# A nanobody on the helical face of an LprI domain

The surface we are looking at is built mostly from helices, with short loops at their ends, and it mixes hydrophobic side chains with polar ones, several of them glutamines. It belongs to a lysozyme inhibitor LprI N-terminal domain-containing protein from Rhodobacterales, and the binder covering it is a nanobody.

Here is the target: MGALFCVATGAYALPNTPSERLRAFADCAGRFSALEEHQRLFDGPLSAQTARQVQFLNDLIAAMLPDAQETGREVLSWRIDAKFAQAALLQQAVFGTDNRRANRAQVLATQYIQGCRSLLPGV

And here is the starting nanobody: QLQLVESGGGLVQAGGSMRLSCAASGFSSFEAMGWHRQAPGKQRELVAKIAGGKPAYDDSVKGRFTISRDNTKNTVYLQMNSLKVEDTAVYYCAALRMGSFDLTNYWGQGTQVTVSS

Computed backbone of the complex, before any changes:
């Protein structure tokens, strides 16, 4: 049972198409931005590390945009949507009082961040 | 490394009061700290937590329990007043910390609270 969940996390695999990769980079840039802002309240060195990951993803996006089918505005909207979604999960996980909802939010917030990990250098 | 050590549990008569303490070591900050409890034959449930200085309580303990945090000692307290037999449980200190790639609960070993009629 536990091995199945570890193996089945397809979110760690790079998407096949440039548009899917661009979407993944934007999604993860947004989610790490939410993570960084949350960390800044509690752990400055950790937030600085996360800020560098956000910058890395934004640099990848900038490198891809000139040849992309998508506009910079579309990609920005993906990043903003992901940031707000992740911030809502973090808010519920930390401040929520309903144990089931807070636990689900904690799991989802972690899964999205772990899924983004494969897009980062320095493994 | 992070350690959470509970203290203050024991036996108390219904209507009485008890104060639990949880000292954290290994890290200087947490997104939240709090208390969960597990009664015999039941699942562990949230009792109270404090995040960003703001307390939150399960409805079953509102008005009777107060959570507070002393950041200078990195310690969280649970003041339990007007105790009921139904409050009998093992109480676990919990700390929620955001790492680089996770948001993880850390748990203490638990302290028994027994409320007798």
């Amino acid at each position: 049972m536990g091995a199945l969940f570890c193996v089945a996390t397809g979110a760690y695999a790079l998407p096949n198409t440039p548009s899917e990769r661009l979407r993944a980079f934007a999604d993860c840039a947004g989610r790490f931005s939410a993570l960084e802002e949350h960390q800044r309240l509690f752990d400055g060195p950790l937030s600085a590390q996360t800020a560098r990951q956000v910058q890395f993803l934004n640099d990848l996006i900038a490198a891809m945009l000139p040849d992309a089918q998508e506009t910079g505005r579309e990609v920005l909207s993906w990043r903003i949507d992901a940031k707000f979604a992740q911030a809502a999960l973090l808010q519920q996980a930390v401040f929520g009082t309903d144990n089931r909802r807070a636990n689900r939010a904690q799991v989802l917030a972690t899964q999205y961040i772990q899924g983004c990990r494969s897009l980062l250098p320095g493994v | 490394q992070l350690q959470l050590v509970e203290s203050g549990g024991g036996l108390v008569q219904a209507g009485g009061s008890m104060r639990l303490s949880c000292a954290a070591s290994g890290f200087s900050s947490f997104e939240a700290m709090g208390w969960h409890r597990q009664a015999p034959g039941k699942q562990r449930e949230l009792v109270a937590k404090i995040a960003g200085g703001k307390p939150a309580y399960d409805d079953s303990v509102k008005g009777r329990f107060t959570i507070s945090r002393d950041n200078t000692k990195n310690t969280v307290y649970l003041q339990m007043n007007s105790l009921k037999v139904e409050d009998t449980a093992v109480y676990y200190c919990a700390a929620l910390r955001m790492g680089s790639f996770d948001l993880t609960n850390y748990w203490g070993q638990g302290t028994q609270v027994t409320v007798s009629s």

Every structure and every effect on binding here comes from calculation, with no experiment behind it. Numbering is sequential along each chain and follows no antibody scheme. At each step we compare a variant with the working design, the best one so far. Swapped residues always belong to the binder, and the residues they touch belong to the target.

## CDR3 and CDR1 against the helices

We begin in CDR3, with phenylalanine 101 to tyrosine. The phenylalanine lies against Phe32, Ile113, Arg117 and Leu120, and its backbone hydrogen-bonds to Gln114. The swap is predicted to be neutral, so phenylalanine stays. Tyrosine gains a hydrogen bond to Gln53 but gives up Leu120, and the two changes may cancel.

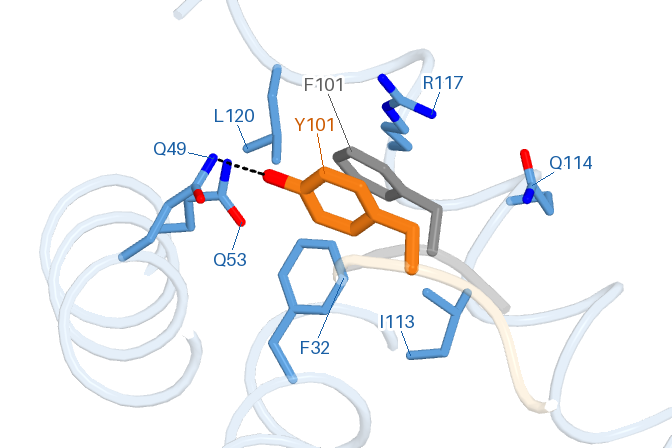
Phenylalanine 101 to tyrosine, with the old side chain gray, the new one orange and target residues, including Phe32, Gln53 and Ile113, blue. Here and below, any dashes link polar atoms that lie close in one sampled model; a bond that most other predictions lack is treated as absent in the text.

In CDR1 we try glutamate 31 to alanine, where the glutamate rests on Phe42 and Val94. This variant is predicted to bind better and becomes the working design. Alanine keeps both contacts, while binder Lys49 gains a hydrogen bond to the target's Ala93 backbone and binder Leu103 meets Leu90. The likely benefit is removing a charge from hydrophobic surroundings.

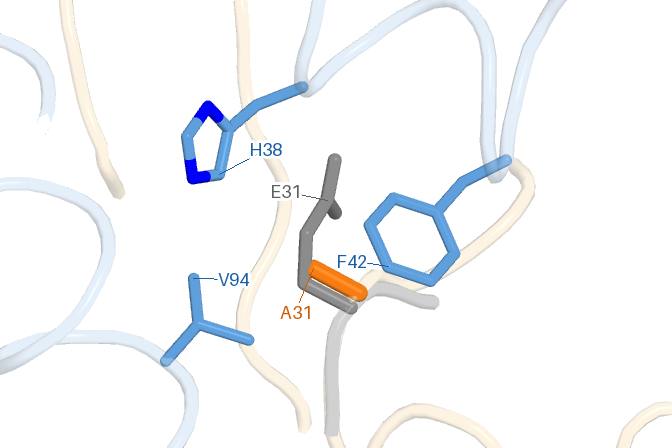
Glutamate 31 to alanine, beside target His38, Phe42 and Val94.

Back in CDR3, take glycine 99 to leucine. The glycine backbone hydrogen-bonds to Gln39. The calculation disfavors the swap, and we keep glycine. Leucine reaches the target's Leu46, but the bond to Gln39 disappears, perhaps because the loop needs glycine's flexibility to make it.

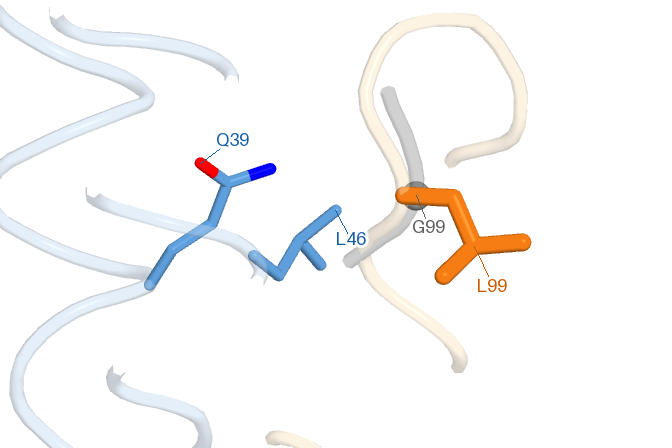
Glycine 99 to leucine, with target Gln39 and Leu46.

## Around the target's Val94 and Phe95

The next step is lysine 49 to tryptophan, in CDR2. The lysine hydrogen-bonds to the backbone of Ala93, Val94 and Gly96. This is predicted to weaken binding greatly, so lysine stays. The variant cannot be placed on the target with confidence. A lysine amino group can serve several backbone carbonyls at once, which a bulky indole presumably cannot imitate.

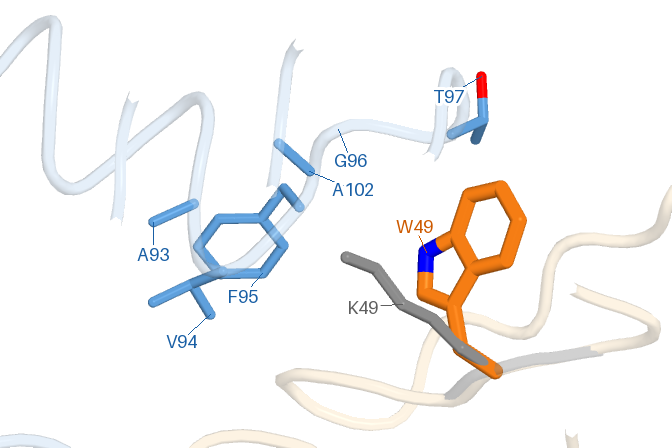
Lysine 49 to tryptophan, with the variant laid onto the earlier design's pose near target Ala93, Val94 and Gly96.

Now two CDR1 swaps come together, alanine 31 to glutamate and alanine 32 to threonine. Ala31 touches Phe42 and Val94, while Ala32 only grazes Val94. The pair is expected to hurt badly and is dropped. Glutamate finds no steady contact, and threonine still only grazes Val94. The returning charge probably contributes, but we cannot separate out the threonine's share.

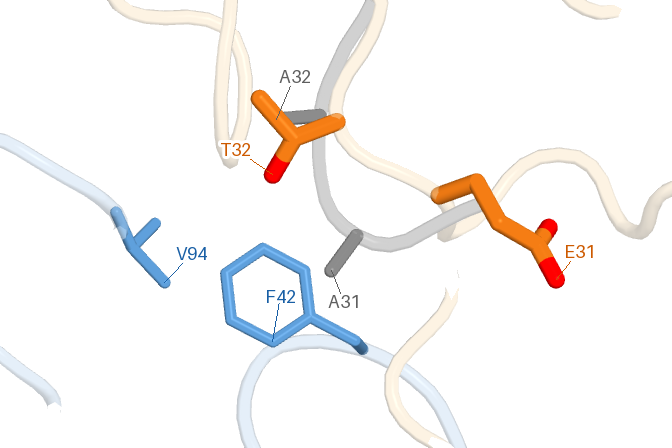
Alanine 31 to glutamate and alanine 32 to threonine near target Phe42 and Val94, with the old binder laid onto the new pose.

What about glycine 52 to lysine? This CDR2 glycine scarcely reaches Phe42 and Phe95. Predicted binding is essentially unchanged, and the working design stands. Lysine lies along Leu41 and Phe95, while binder Lys49 loses its bond to Ala93. That loss, or the cost of a charge on a hydrophobic patch, may offset the added packing.

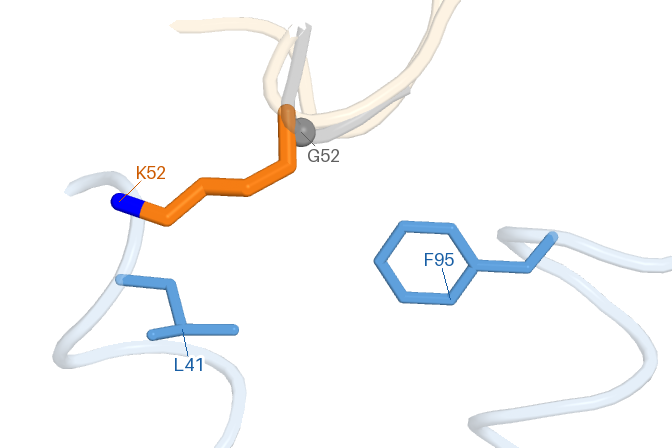
Glycine 52 to lysine, next to target Leu41 and Phe95.

## The hydrophobic side chains of CDR3

Consider methionine 98 to aspartate. The methionine nestles against Leu35, His38 and Gln39 on one target helix. The calculation strongly disfavors this swap, and we leave it behind. No reliable pose emerges, so we can only infer that a short, charged side chain is a poor substitute for a long, nonpolar one here.

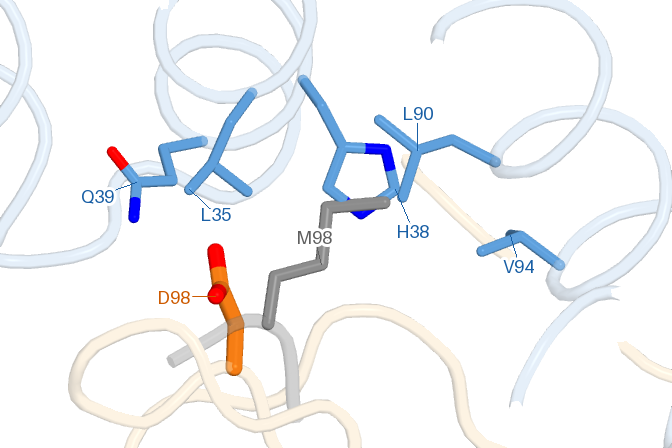
Methionine 98 to aspartate, with target Leu35, His38 and Gln39.

Further along the loop, we pair leucine 103 to asparagine with threonine 104 to serine. The leucine touches Leu90 and makes backbone hydrogen bonds to Gln106 and Thr110, while the threonine just brushes Gln106. The variant is predicted to bind far worse, so neither swap is kept. Its position on the target is uncertain. Losing the hydrophobic leucine is a plausible cause, though this step does not isolate it.

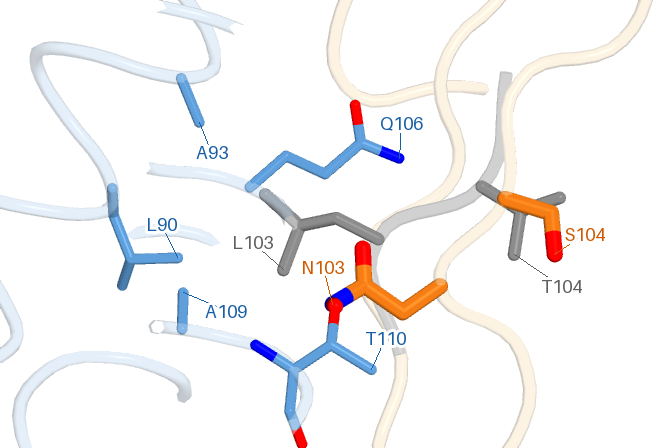
Leucine 103 to asparagine and threonine 104 to serine, near target Leu90, Gln106 and Thr110.

## CDR2 beside the target's Phe95

Here the swap is glycine 52 to leucine, again at the glycine that sits at the fringe of Phe42 and Phe95. It is predicted to strengthen binding, and we carry it forward. Leucine settles against Leu41 and Phe95, the same partners lysine found. That comparison suggests the patch rewards packing when no charge comes with it.

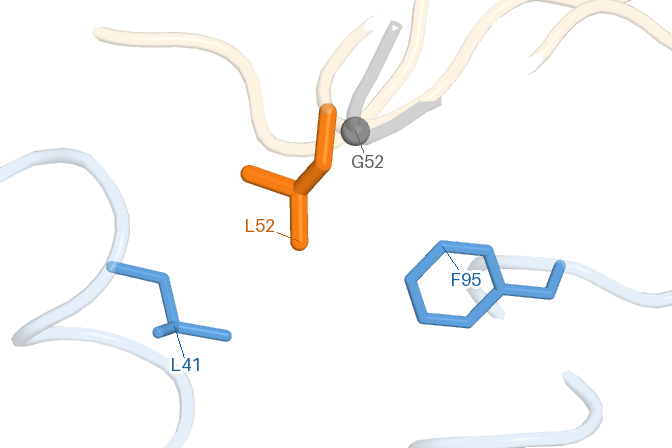
Glycine 52 to leucine, beside target Leu41 and Phe95.

Nearby we try alanine 56 to leucine, where the alanine makes only glancing contact with Thr97. The calculation favors it, and Leu56 joins the working design. The leucine reaches Phe95, and covering more of that ring probably helps. Other contacts shift too: binder Leu52 gains Val94 as Ala31 loses it, binder Ser29 hydrogen-bonds to Asp43, and the backbone of framework Arg44 bonds to the target's Asn99.

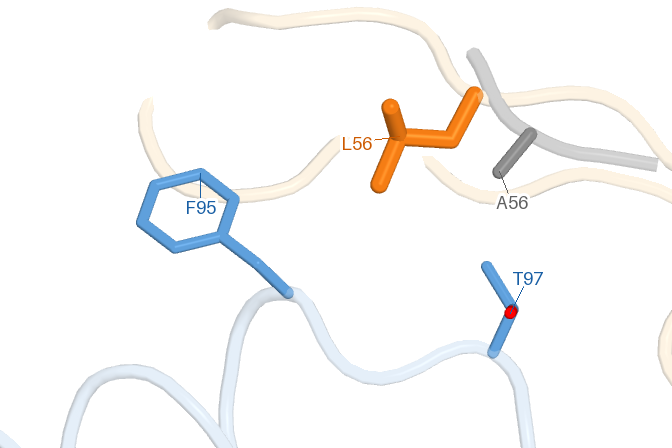
Alanine 56 to leucine, with target Phe95 and Thr97.

## Near the target's Thr110 and Thr97

Over in CDR3 comes aspartate 102 to leucine. The aspartate hardly touches Thr110. This swap is predicted to be deleterious, and we set it aside. Leucine does make firmer contact with Thr110, so the contacts alone do not explain the result.

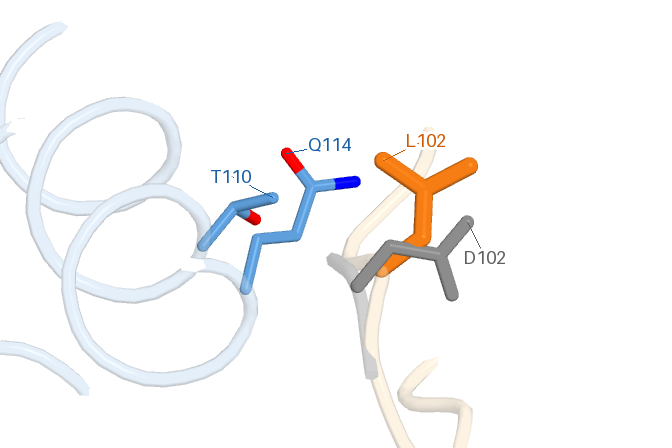
Aspartate 102 to leucine, near target Thr110 and Gln114.

In CDR2 we combine alanine 51 to tyrosine with leucine 56 to valine. Ala51 sits on Val94 and Phe95, and Leu56 on Phe95. Together the swaps are expected to hurt, so both are dropped. Tyrosine keeps alanine's partners and hydrogen-bonds to His38, and valine touches Phe95 and Thr97. But binder Leu52 loses Phe42, Val94 and Phe95. The large ring may crowd its neighbor, although either swap could be responsible.

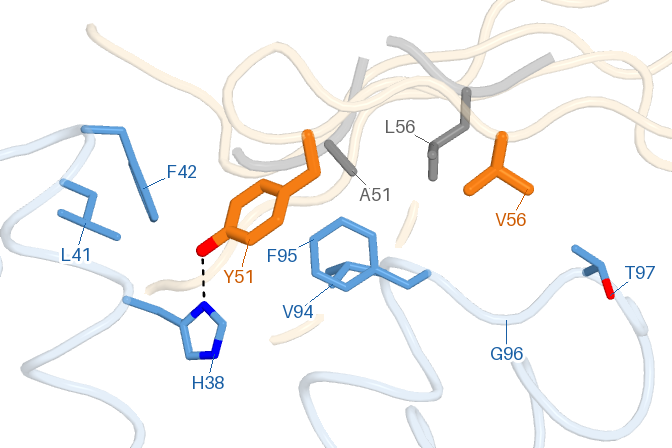
Alanine 51 to tyrosine and leucine 56 to valine, among target His38, Val94, Phe95 and Thr97.

Then we have leucine 56 to tyrosine, starting from the same contact with Phe95. The variant is predicted to bind worse, and leucine remains. Tyrosine rests on Thr97 instead, and the backbones of binder Arg44 and Met98 lose their bonds to Asn99 and Gln39. Leucine's shape seems better suited to meeting Phe95 without disturbing the rest.

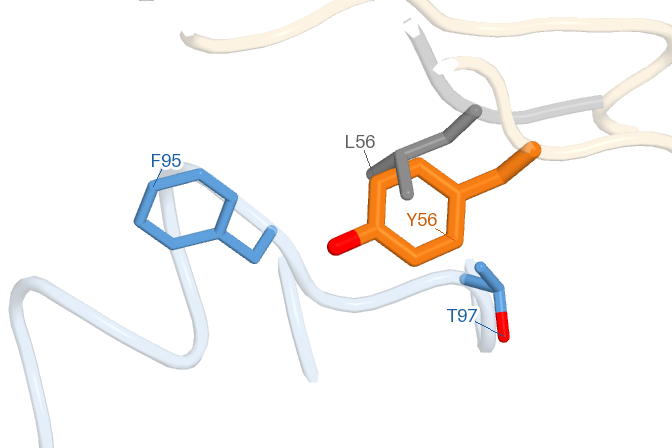
Leucine 56 to tyrosine, beside target Phe95 and Thr97.

## CDR3 along the helix from Gln106 to Arg117

This step joins aspartate 102 to serine with asparagine 105 to threonine. The aspartate skims Thr110, and the asparagine hydrogen-bonds to Gln106. The pair is predicted to be beneficial, and both swaps enter the working design. Serine lightly touches Thr110, Ile113 and Gln114, while threonine preserves the bond to Gln106. Such similar contacts offer no clear explanation, and neither swap can take the credit alone.

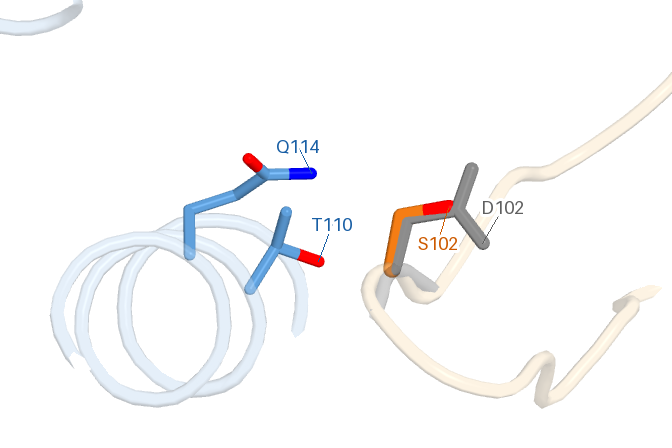
Aspartate 102 to serine, with target Thr110 and Gln114.

Next door, we try phenylalanine 101 to proline. Recall that the ring lies among Phe32, Ile113, Arg117 and Leu120, with the backbone bonded to Gln114. The swap is predicted to weaken binding and is not kept. Proline makes only faint contacts and has no amide hydrogen to donate, and binder Met98 and Gly99 both lose contacts with Gln39. The phenylalanine probably helps seat this whole stretch of loop.

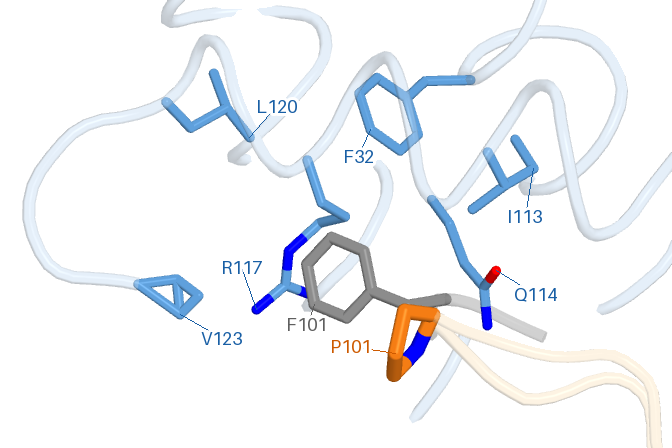
Phenylalanine 101 to proline, among target Phe32, Ile113, Arg117 and Leu120.

## CDR1 beside the target's Phe42

We turn to alanine 31 to aspartate. In the working design, this alanine touches just Phe42. The variant is predicted to bind much worse, so alanine stays. Aspartate hydrogen-bonds to His38 and contacts Phe42 and Val94, but binder Ser29 loses its hold on Phe42 and Asp43. As with glutamate, an acid seems costly on this hydrophobic spot, even with a hydrogen-bond partner.

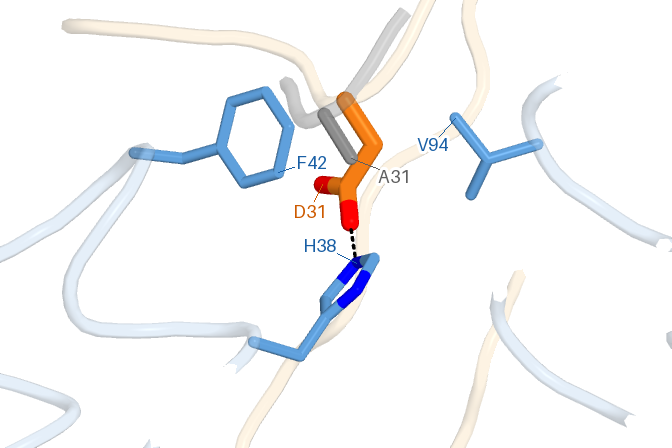
Alanine 31 to aspartate, near target His38, Phe42 and Val94.

## CDR3 around the target's Leu90

Now take leucine 103 to serine. The leucine lies against Leu90, Gln106 and Ala109, with its backbone bonded to Gln106 and Thr110. This is expected to hurt a great deal, and we retain leucine. Serine hydrogen-bonds to those same two polar residues but leaves Leu90 and Ala109 untouched. Hydrogen bonds apparently cannot make up for the missing hydrophobic packing.

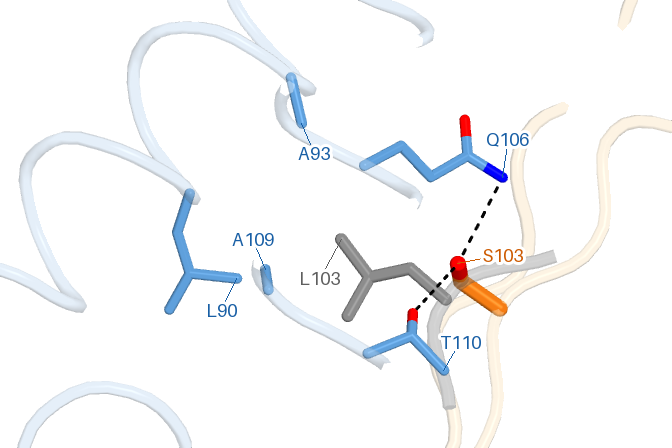
Leucine 103 to serine, with target Leu90, Gln106, Ala109 and Thr110.

One residue back, the swap is serine 102 to proline. The serine has only light contact with Thr110, Ile113 and Gln114. Proline is heavily disfavored by the calculation, so serine remains. The ring presses against Leu35, Leu90, Ala109, Thr110 and Ile113, yet binder Ser29 loses Asp43 and binder Arg44 loses Asn99. Proline may reshape the loop and shift the nanobody, gaining local contact at the expense of the overall fit.

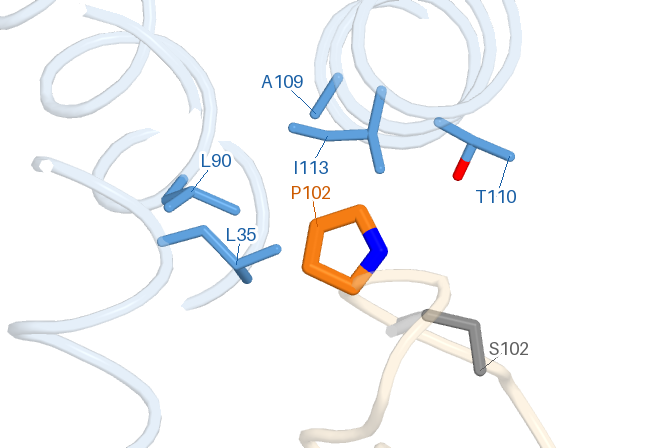
Serine 102 to proline near target Leu35, Leu90 and Ile113, with the old binder laid onto the new pose.

We also try methionine 98 to tryptophan. The methionine now touches Leu35, His38, Gln39 and Phe42, and its backbone bonds to Gln39. The swap is predicted to be severely deleterious, and methionine stays. Tryptophan adds contacts with the target's Leu46 and Leu90, but the backbone bond disappears, and binder Ser29, Arg44 and Leu52 each lose a contact. The rigid indole may wedge the two surfaces apart.

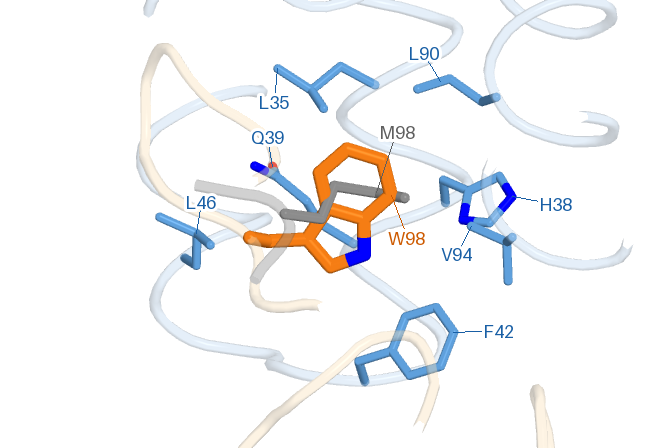
Methionine 98 to tryptophan, among target Leu35, His38, Gln39, Phe42 and Leu90.

## The interface as a whole

The best design of the series is this one: QLQLVESGGGLVQAGGSMRLSCAASGFSSFAAMGWHRQAPGKQRELVAKIALGKPLYDDSVKGRFTISRDNTKNTVYLQMNSLKVEDTAVYYCAALRMGSFSLTTYWGQGTQVTVSS

It carries glutamate 31 to alanine, glycine 52 to leucine, alanine 56 to leucine, aspartate 102 to serine and asparagine 105 to threonine. It is predicted to bind far better than the starting nanobody, and its interface is modelled with confidence.

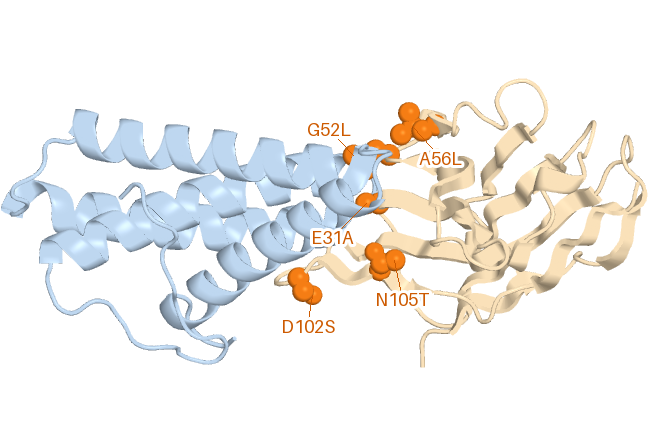
The whole final complex, with the target pale blue, the binder pale orange and the side chains that differ from the start as orange spheres.

So what does this target want from a binder? In CDR3, the predictions favor hydrophobic side chains that fit the helices: a flexible methionine at 98, an aromatic ring at 101 and a leucine at 103. They also favor glycine at 99, bonded to the target's Gln39, and the small polar pair of serine at 102 and threonine at 105.

Around the target's Phe42, Val94 and Phe95, they favor alanine at binder position 31 and leucines at 52 and 56. Alanine probably suits 51, though its replacement is tested only in a pair. Position 49 calls for lysine, which ties CDR2 to the target's backbone.

The predictions argue against acids at 31 and 98, a small polar residue at 103, proline at 101 or 102, and leucine at 99 or 102. They also disfavor tryptophan at 49 or 98 and tyrosine at 56. Several of those swaps add contacts of their own while others vanish elsewhere, so the side chain to look for is one that suits its patch and lets the rest of the nanobody stay seated.